The target was an ImmA/IrrE family metallo-endopeptidase from Lacticaseibacillus.

Target sequence: MIDPKDDVPRTAQEWAFFMKFRYGTADPWKLVEILDIDLMWSNALGKDKLGRTGFLPDDKPFIILSSAIRDSPLRTRVLAHELGHAVMQNGVAAYYRTADHGYSKSEQQAESFCLTLLTELYNEETGHLPETIGDLQTMYGI

Starting binder, a 69-residue miniprotein: NEIIKVLRIGRAVALESPDFEEGLEEAKAILLEFLQNQGVKDKAKYIKALERMAAAGPDKPIKDEDIFN

Backbone model:
């Protein structure tokens, strides 16, 4: 169990590094399974919505991905973004972030988590860090 | 039970949406899609259950044994 005073990540970047440090991978597909996050696919998300994160009453996160991106390189990018919401907005993390002024900050943090995590994943998959943001754009559709 | 899980996910979608009625319609669409993929014939039973679960509000989750009562 995480002691509130010990090694709790505070920034989105710290959360992304924590995922790799604690669980051995930056791959959001593996992390969803490791963290036992419910993942489902649906064509019924809103027209402009590619992913959604929510929480069950016991603070268990779930992620819904649009079936439209099932075969797109965006699927990993969208999952990484939603995973950011799932890990940073759970009960403990949400408590610490409530003082940081709401939804707009939350989306910025999910994007920062996503970018950081995919940078680490790129390194994990290719054996080297990306040289430019263009490398991430090519591989994950950022 | 997977259907009960999807009902509870649908409730969360509805209650967490900025517009409850739009969120409930999205939740119903997700549930209907899932029920179709499962081959469920009596979809109306589950839609009614979802409506009831969402209308009860965030502080009164319905227990598994009471979902269809």
């Amino acid at each position: 169990m995480i002691d509130p005073k010990d090694d709790v990540p505070r920034t989105a970047q710290e959360w992304a590094f924590f995922m790799k440090f604690r669980y051995g991978t930056a791959d959001p597909w593996k992390l969803v399974e490791i963290l036992d996050i419910d993942l489902m696919w649906s064509n019924a998300l809103g027209k402009d919505k590619l992913g959604r994160t929510g929480f069950l009453p016991d603070d268990k996160p779930f992620i819904i991905l649009s079936s439209a991106i099932r075969d797109s390189p965006l699927r990993t990018r969208v999952l990484a973004h939603e995973l950011g919401h799932a890990v940073m907005q759970n009960g403990v993390a949400a408590y610490y972030r409530t003082a940081d002024h709401g939804y707009s900050k939350s989306e910025q943090q999910a994007e920062s988590f996503c970018l950081t995590l995919l940078t680490e994943l790129y390194n994990e998959e290719t054996g080297h860090l990306p040289e430019t943001i263009g490398d991430l754009q090519t591989m994950y559709g950022i | 039970n997977e259907i009960i899980k999807v009902l509870r996910i649908g409730r969360a979608v509805a209650l967490e949406s900025p517009d409850f009625e739009e969120g409930l319609e999205e939740a119903k669409a997700i549930l209907l899609e899932f029920l179709q993929n499962q081959g469920v014939k009596d979809k109306a039973k589950y839609i009614k259950a979802l409506e009831r679960m969402a209308a009860a509000g965030p502080d009164k989750p319905i227990k598994d044994e009471d979902i269809f009562n």

All structures were generated by modelling, and their effects on binding were predicted from the modelled interfaces rather than measured.

The first candidate had leucine in place of the binder's Ile9 and aspartate in place of Glu16, and was predicted to impair binding severely. In the starting design, these first-helix residues had served different roles: Ile9 lay against target Met40 and Phe62, while Glu16 hydrogen-bonded to the backbone of target Phe55. The candidate could not be docked reliably, so its contacts were unknown. Aspartate's shorter reach or leucine's different branching might have been responsible, and the starting design remained the parent sequence.

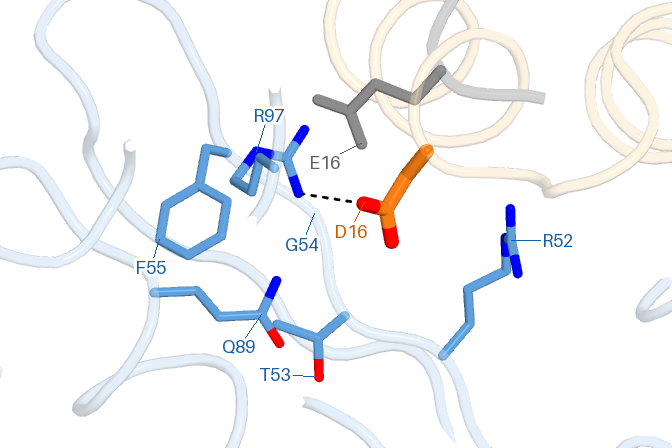
Aspartate in place of Glu16 near target Arg52, Gly54 and Phe55, with the old side chain gray, the new one orange and the target's residues blue. These views use one predicted model apiece and draw its polar contacts as dashes; the text counts only contacts that most of the models share.

Isoleucine in place of the binder's Val13 left predicted binding essentially unchanged. Like valine, it rested on target Arg52 and Phe62, but the hydrogen bond from its backbone to Arg52 disappeared, as did the contact between binder Ile9 and target Met40. The extra carbon reached no new partner, and the substitution was not kept.

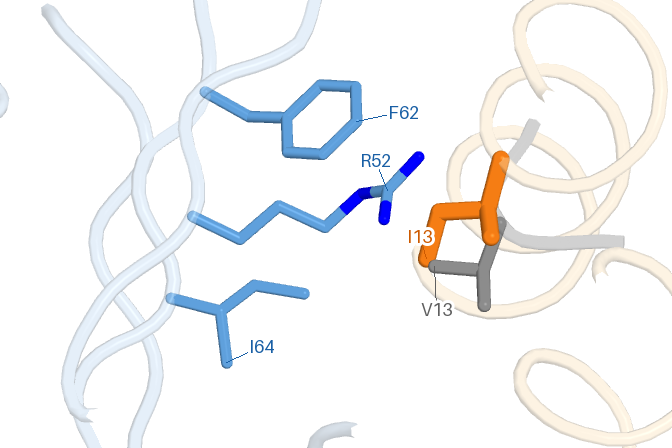
Isoleucine in place of Val13, with target Arg52, Phe62 and Ile64.

Glutamine in place of Glu16, together with glutamate in place of Pro61, was predicted to improve binding. Binder Gln16 preserved the hydrogen bond to the backbone of target Phe55, and loop position 61 made no lasting contact before or after. Glutamine offers glutamate's reach without its charge, which may suit a partly enclosed backbone site. The contacts did not explain the gain, however, and neither substitution could be credited alone. Both entered the parent sequence.

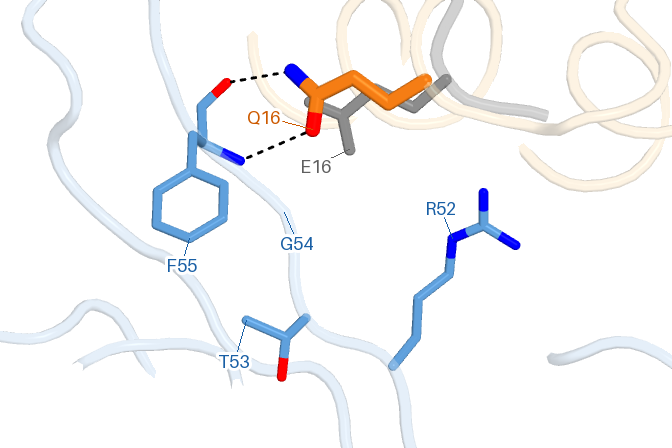
Glutamine in place of Glu16, with target Arg52, Gly54 and Phe55.

With phenylalanine in place of the binder's Gln16, the model predicted a large impairment of binding. The ring only grazed target Arg52, Tyr95 and Thr98, and it had no polar group to maintain the hydrogen bond to target Phe55. A specific interaction had apparently been exchanged for bulk that found little to rest on, so glutamine stayed.

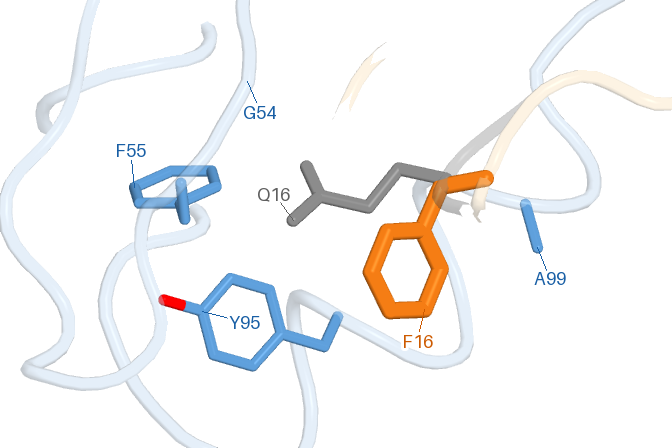
Phenylalanine in place of Gln16, with target Gly54, Phe55, Tyr95 and Ala99.

Tyrosine in place of the binder's Val13 was predicted to improve binding. It retained valine's contacts with target Arg52 and Phe62, including the backbone hydrogen bond to Arg52, and extended to target Leu45 and Ile64. Binder Val6 and Ile30 also gained contacts with target Met40 and Ser42, respectively, although binder Glu26 lost a salt bridge to target Arg52. The ring probably covered a hydrophobic patch that valine was too small to span. Tyr13 joined Gln16 and Glu61 in the parent sequence.

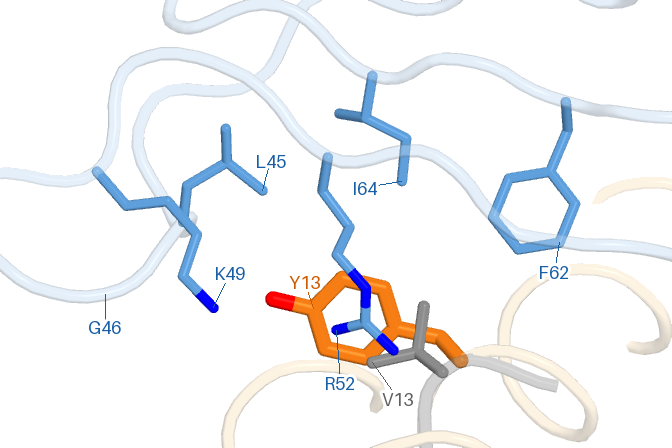
Tyrosine in place of Val13, with target Leu45, Arg52, Phe62 and Ile64.

The next candidate carried tyrosine in place of Arg8 and glutamine in place of Ser17, a pair predicted to impair binding. Binder position 8 only brushed target Leu56 with either side chain, and Gln17, in the loop after the first helix, hydrogen-bonded to target Arg52 as serine had. The backbone bond from binder Tyr13 to that arginine was lost. The longer glutamine may have repositioned it, but an effect of Tyr8 could not be excluded. Neither substitution was retained.

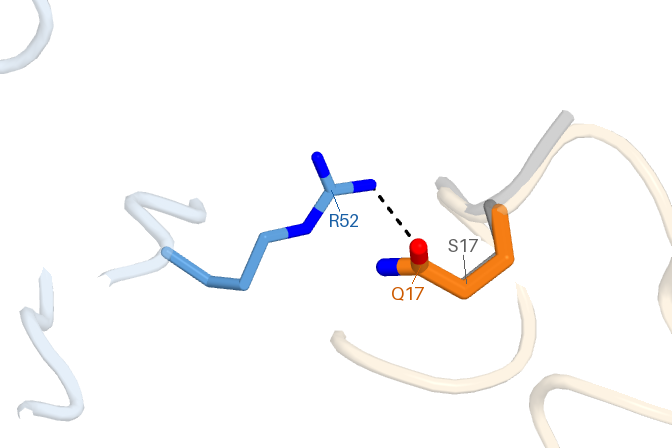
Glutamine in place of Ser17, with target Arg52.

Histidine in place of Arg8 and isoleucine in place of Tyr13 together impaired predicted binding. Binder His8 remained marginal to target Leu56, while Ile13 kept target Arg52 and Phe62 but gave up Leu45, Ile64 and the backbone hydrogen bond. Binder Glu26 picked up target Leu45 and Arg52, but binder Ile9 and Ile30 each lost a contact. Reduced coverage at position 13 was a plausible cause, though it was not isolated, and the parent sequence stood.

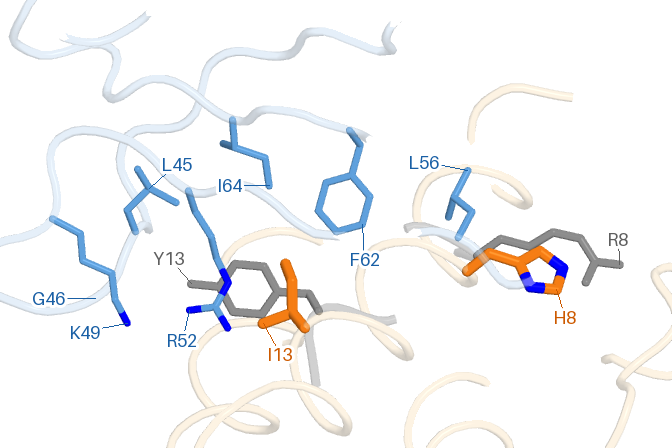
Isoleucine in place of Tyr13 and histidine in place of Arg8, with target Leu45, Arg52, Leu56, Phe62 and Ile64.

Methionine in place of the binder's Tyr13 was predicted to impair binding. It reached target Phe62 and Ile64 and kept the backbone hydrogen bond to Arg52, but no longer packed against Leu45 or Arg52. New polar contacts from binder Glu26 to target Gly46 and Arg52 did not compensate. A slender, flexible side chain seemed to cover this surface less well than a flat ring, and tyrosine was kept.

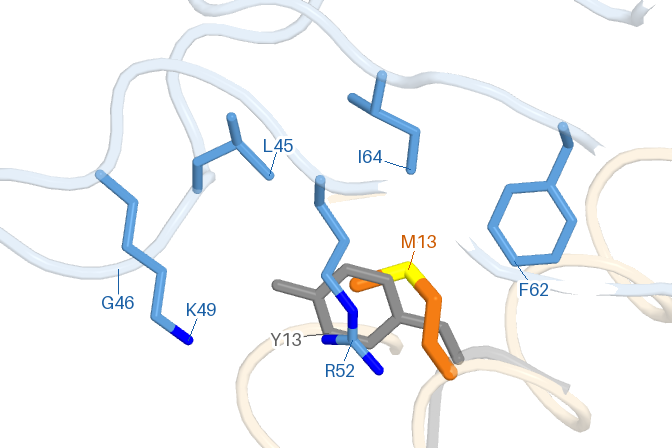
Methionine in place of Tyr13, with target Leu45, Arg52, Phe62 and Ile64.

For alanine in place of Val6 combined with glycine in place of Ala12, the prediction was impaired binding. Binder Ala6 lost valine's contact with target Met40, and Gly12 merely skimmed target Phe55 and Phe62, whereas alanine had sat against Phe62. Both substitutions removed nonpolar surface from the first helix, and glycine also tends to destabilize helices. Their separate costs were unknown, and both were discarded.

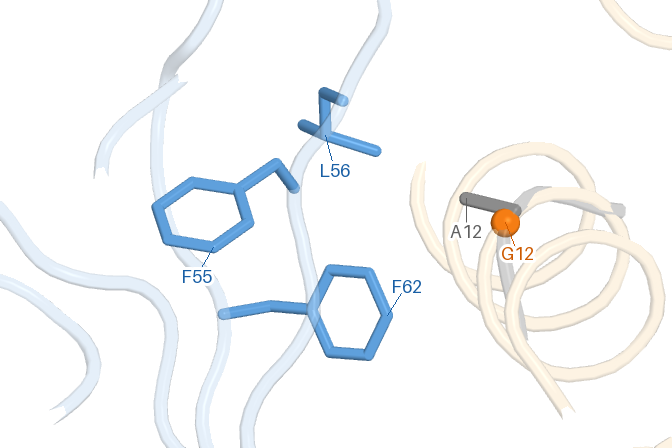
Glycine in place of Ala12, with target Phe55, Leu56 and Phe62.

Tyrosine in place of the binder's Gln16 was predicted to impair binding. Despite its hydroxyl, it did not reproduce the hydrogen bond to the backbone of target Phe55 and made only a glancing contact with target Arg52. Taken with the phenylalanine result, this suggested that the site needed a polar group at a particular distance and angle, which a rigid ring could not supply. Gln16 remained.

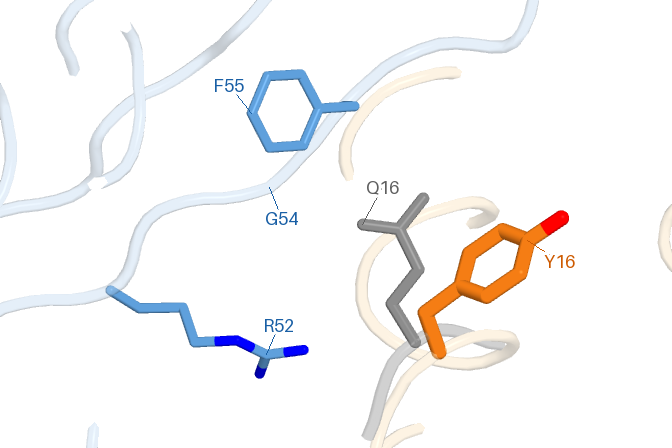
Tyrosine in place of Gln16, with target Arg52, Gly54 and Phe55.

Lysine in place of both Pro18 and Glu25 made no appreciable difference to predicted binding. These binder positions, in a loop and in the second helix respectively, had no persistent contact with the target before or after. The added positive charge apparently found no partner, and the parent sequence was unchanged.

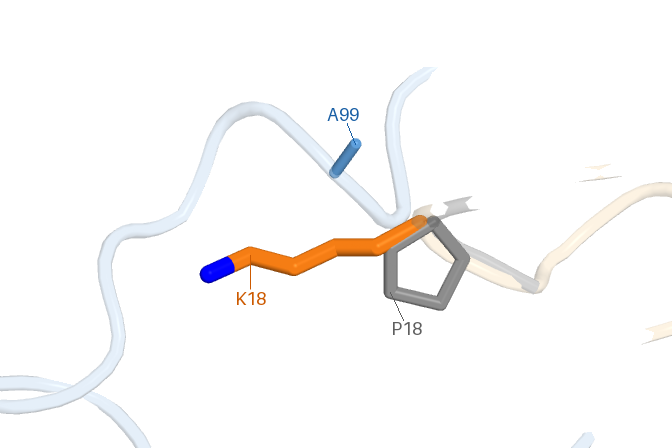
Lysine in place of Pro18, with target Ala99.

A candidate with valine in place of Ala12 and proline in place of Glu33 was predicted to impair binding greatly. Binder Val12 added target Leu56 to its contact with Phe62, but Pro33 lost all of glutamate's packing and hydrogen bonds with target Ser42 and Asn43. Binder Gln16 lost its hydrogen bond, and binder Ile30 shifted from target Ser42 and Ala44 to Met40. Proline may have distorted the second helix, although valine could also have crowded the first. The pair was not adopted.

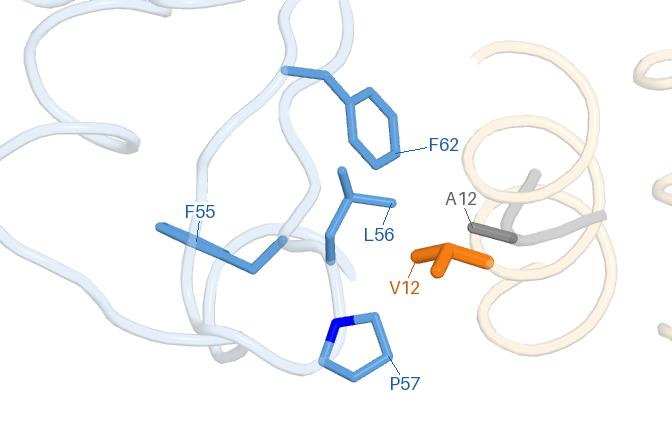
Valine in place of Ala12, with target Phe55, Leu56, Pro57 and Phe62.

Glutamate in place of the binder's Tyr13 caused a large impairment of predicted binding. It lay against target Arg52 and formed a salt bridge with it, but lost Leu45, Phe62, Ile64 and the backbone hydrogen bond. Binder Glu26 gained contacts with target Leu45 and Gly46. The ion pair was probably poor compensation for uncovering a hydrophobic patch and placing a charge beside it, so Tyr13 stayed.

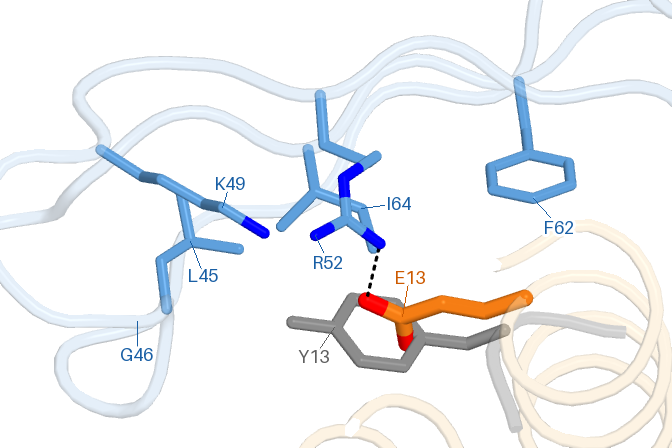
Glutamate in place of Tyr13, with target Leu45, Arg52, Phe62 and Ile64.

Histidine in place of the binder's Tyr13 was predicted to impair binding. It engaged only target Arg52, through packing and hydrogen bonds from both backbone and side chain, while binder Ser17 lost its own bond to that residue. The smaller, more polar ring missed target Leu45, Phe62 and Ile64, suggesting that aromaticity alone was insufficient. It was not carried forward.

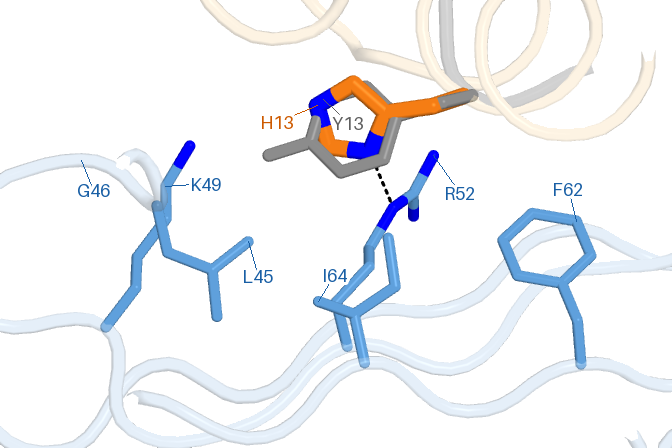
Histidine in place of Tyr13, with target Leu45, Arg52, Phe62 and Ile64.

With tryptophan in place of the binder's Tyr13, predicted binding was impaired. The indole retained target Leu45, Arg52 and Ile64, and the backbone hydrogen bond survived, but contact with Phe62 was lost. Binder Ile30 also came away from target Ser42 and Ala44. The larger ring system may have displaced the neighbouring helix, and the parent sequence kept tyrosine.

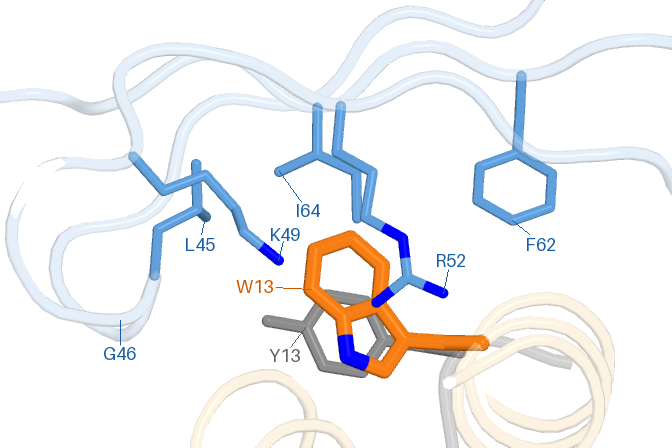
Tryptophan in place of Tyr13, with target Leu45, Arg52, Phe62 and Ile64.

Glycine in place of both Ala29 and Ile30 was predicted to impair binding severely. Binder position 29 stayed peripheral, while Gly30 exchanged isoleucine's packing on target Ser42 and Ala44 for a backbone hydrogen bond to Ser42. The interface rearranged: binder Glu26 moved onto those two residues, binder Ile9 slipped from target Met40 to Asp38, and binder Tyr13 lost target Leu45 and its bond to Arg52. Adjacent glycines probably loosened the second helix as well as removing hydrophobic bulk. Neither was kept.

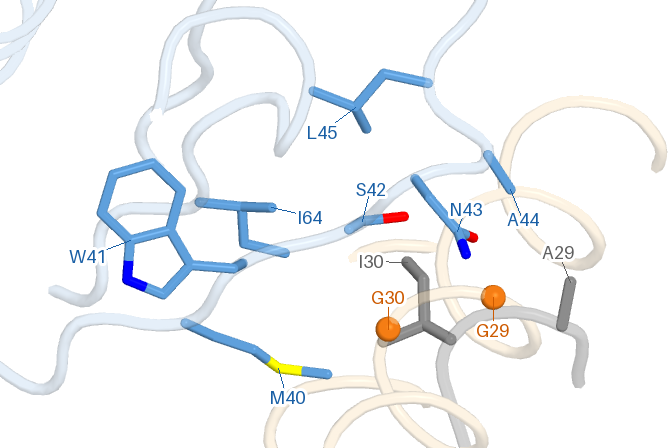
Glycine in place of Ile30 and Ala29, with target Met40, Ser42, Asn43 and Ala44.

Histidine in place of the binder's Glu33 produced a large predicted impairment of binding. Glutamate had rested on target Ser42 and Asn43 and hydrogen-bonded to both, including the Asn43 backbone; histidine only brushed target Trp41. Binder Ile30 moved from target Ala44 towards Met40 and Ile64, and binder Ile9 gained target Asp38. This single substitution pointed to Glu33 as an anchor, probably because a carboxylate can accept several hydrogen bonds at once. Glutamate was retained.

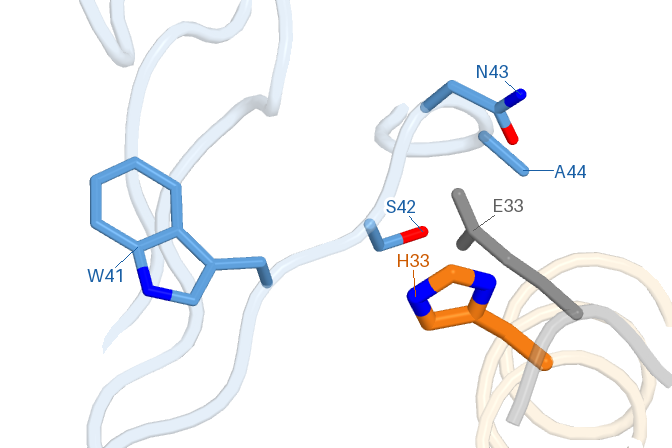
Histidine in place of Glu33, with target Trp41, Ser42, Asn43 and Ala44.

Glutamate in place of Tyr13, paired with aspartate in place of Glu33, was predicted to impair binding greatly. Binder Glu13 formed a salt bridge with target Arg52 and touched Phe62, but missed Leu45 and Ile64. The shorter Asp33 kept hydrogen bonds to target Ser42 and the Asn43 backbone, but lost glutamate's packing and its other bond to Asn43. Binder Ile9, Ala12 and Ser17 also lost contacts. Because Glu13 alone had carried a large predicted penalty, the cost of aspartate could not be judged. Both were set aside.

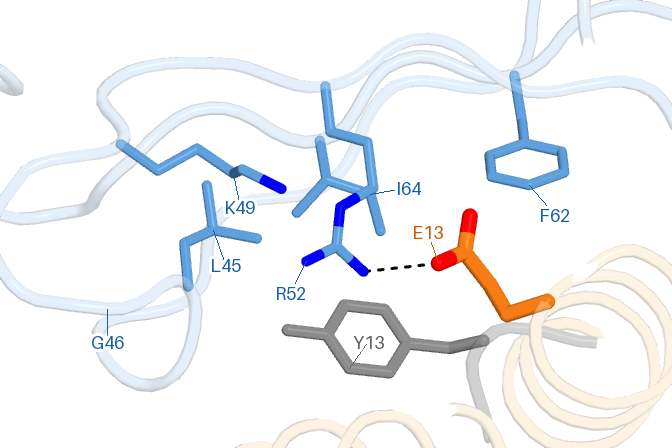
Glutamate in place of Tyr13, with target Leu45, Arg52, Phe62 and Ile64.

The best design overall therefore had tyrosine in place of Val13, glutamine in place of Glu16 and glutamate in place of Pro61. It was predicted to improve binding greatly over the starting design, and its interface was modelled with confidence.

Final sequence: NEIIKVLRIGRAYALQSPDFEEGLEEAKAILLEFLQNQGVKDKAKYIKALERMAAAGPDKEIKDEDIFN

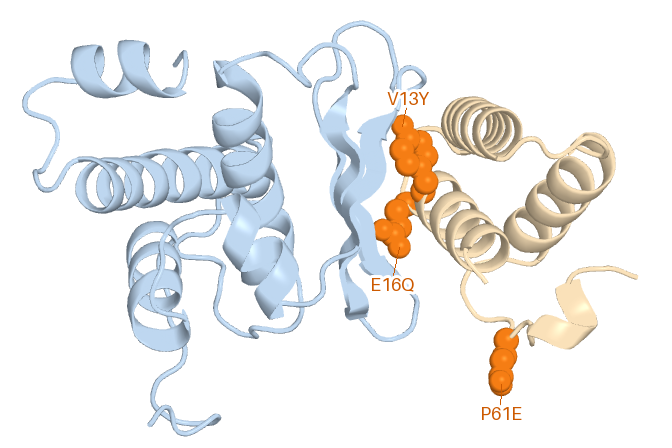
The whole final complex, with the target pale blue, the binder pale orange and the side chains that differ from the start as orange spheres.

For this target, the predictions favored hydrophobic coverage of a patch formed largely by strand residues, flanked by well-placed hydrogen bonds. At binder position 13 they preferred tyrosine, the only residue tried that spanned target Leu45, Arg52, Phe62 and Ile64. Binder Val6, Ile9 and Ala12 supplied nonpolar packing on target Met40 and Phe62, and Ile30 on target Ser42 and Ala44, although these positions were varied only in pairs. Binder position 16 favored a flexible polar side chain of glutamine's length, able to reach the backbone of target Phe55, and position 33 favored glutamate against target Ser42 and Asn43. Salt bridges from binder Lys5 to target Asp38 and from binder Glu26 to target Lys49 were present but not directly tested.

The predictions disfavored smaller, bulkier or acidic replacements for Tyr13, aromatic rings at position 16 and histidine at position 33. Candidates that put glycine or proline into the contacting helices also fared poorly, and extra polar contacts with target Arg52 did not make up for lost hydrophobic coverage.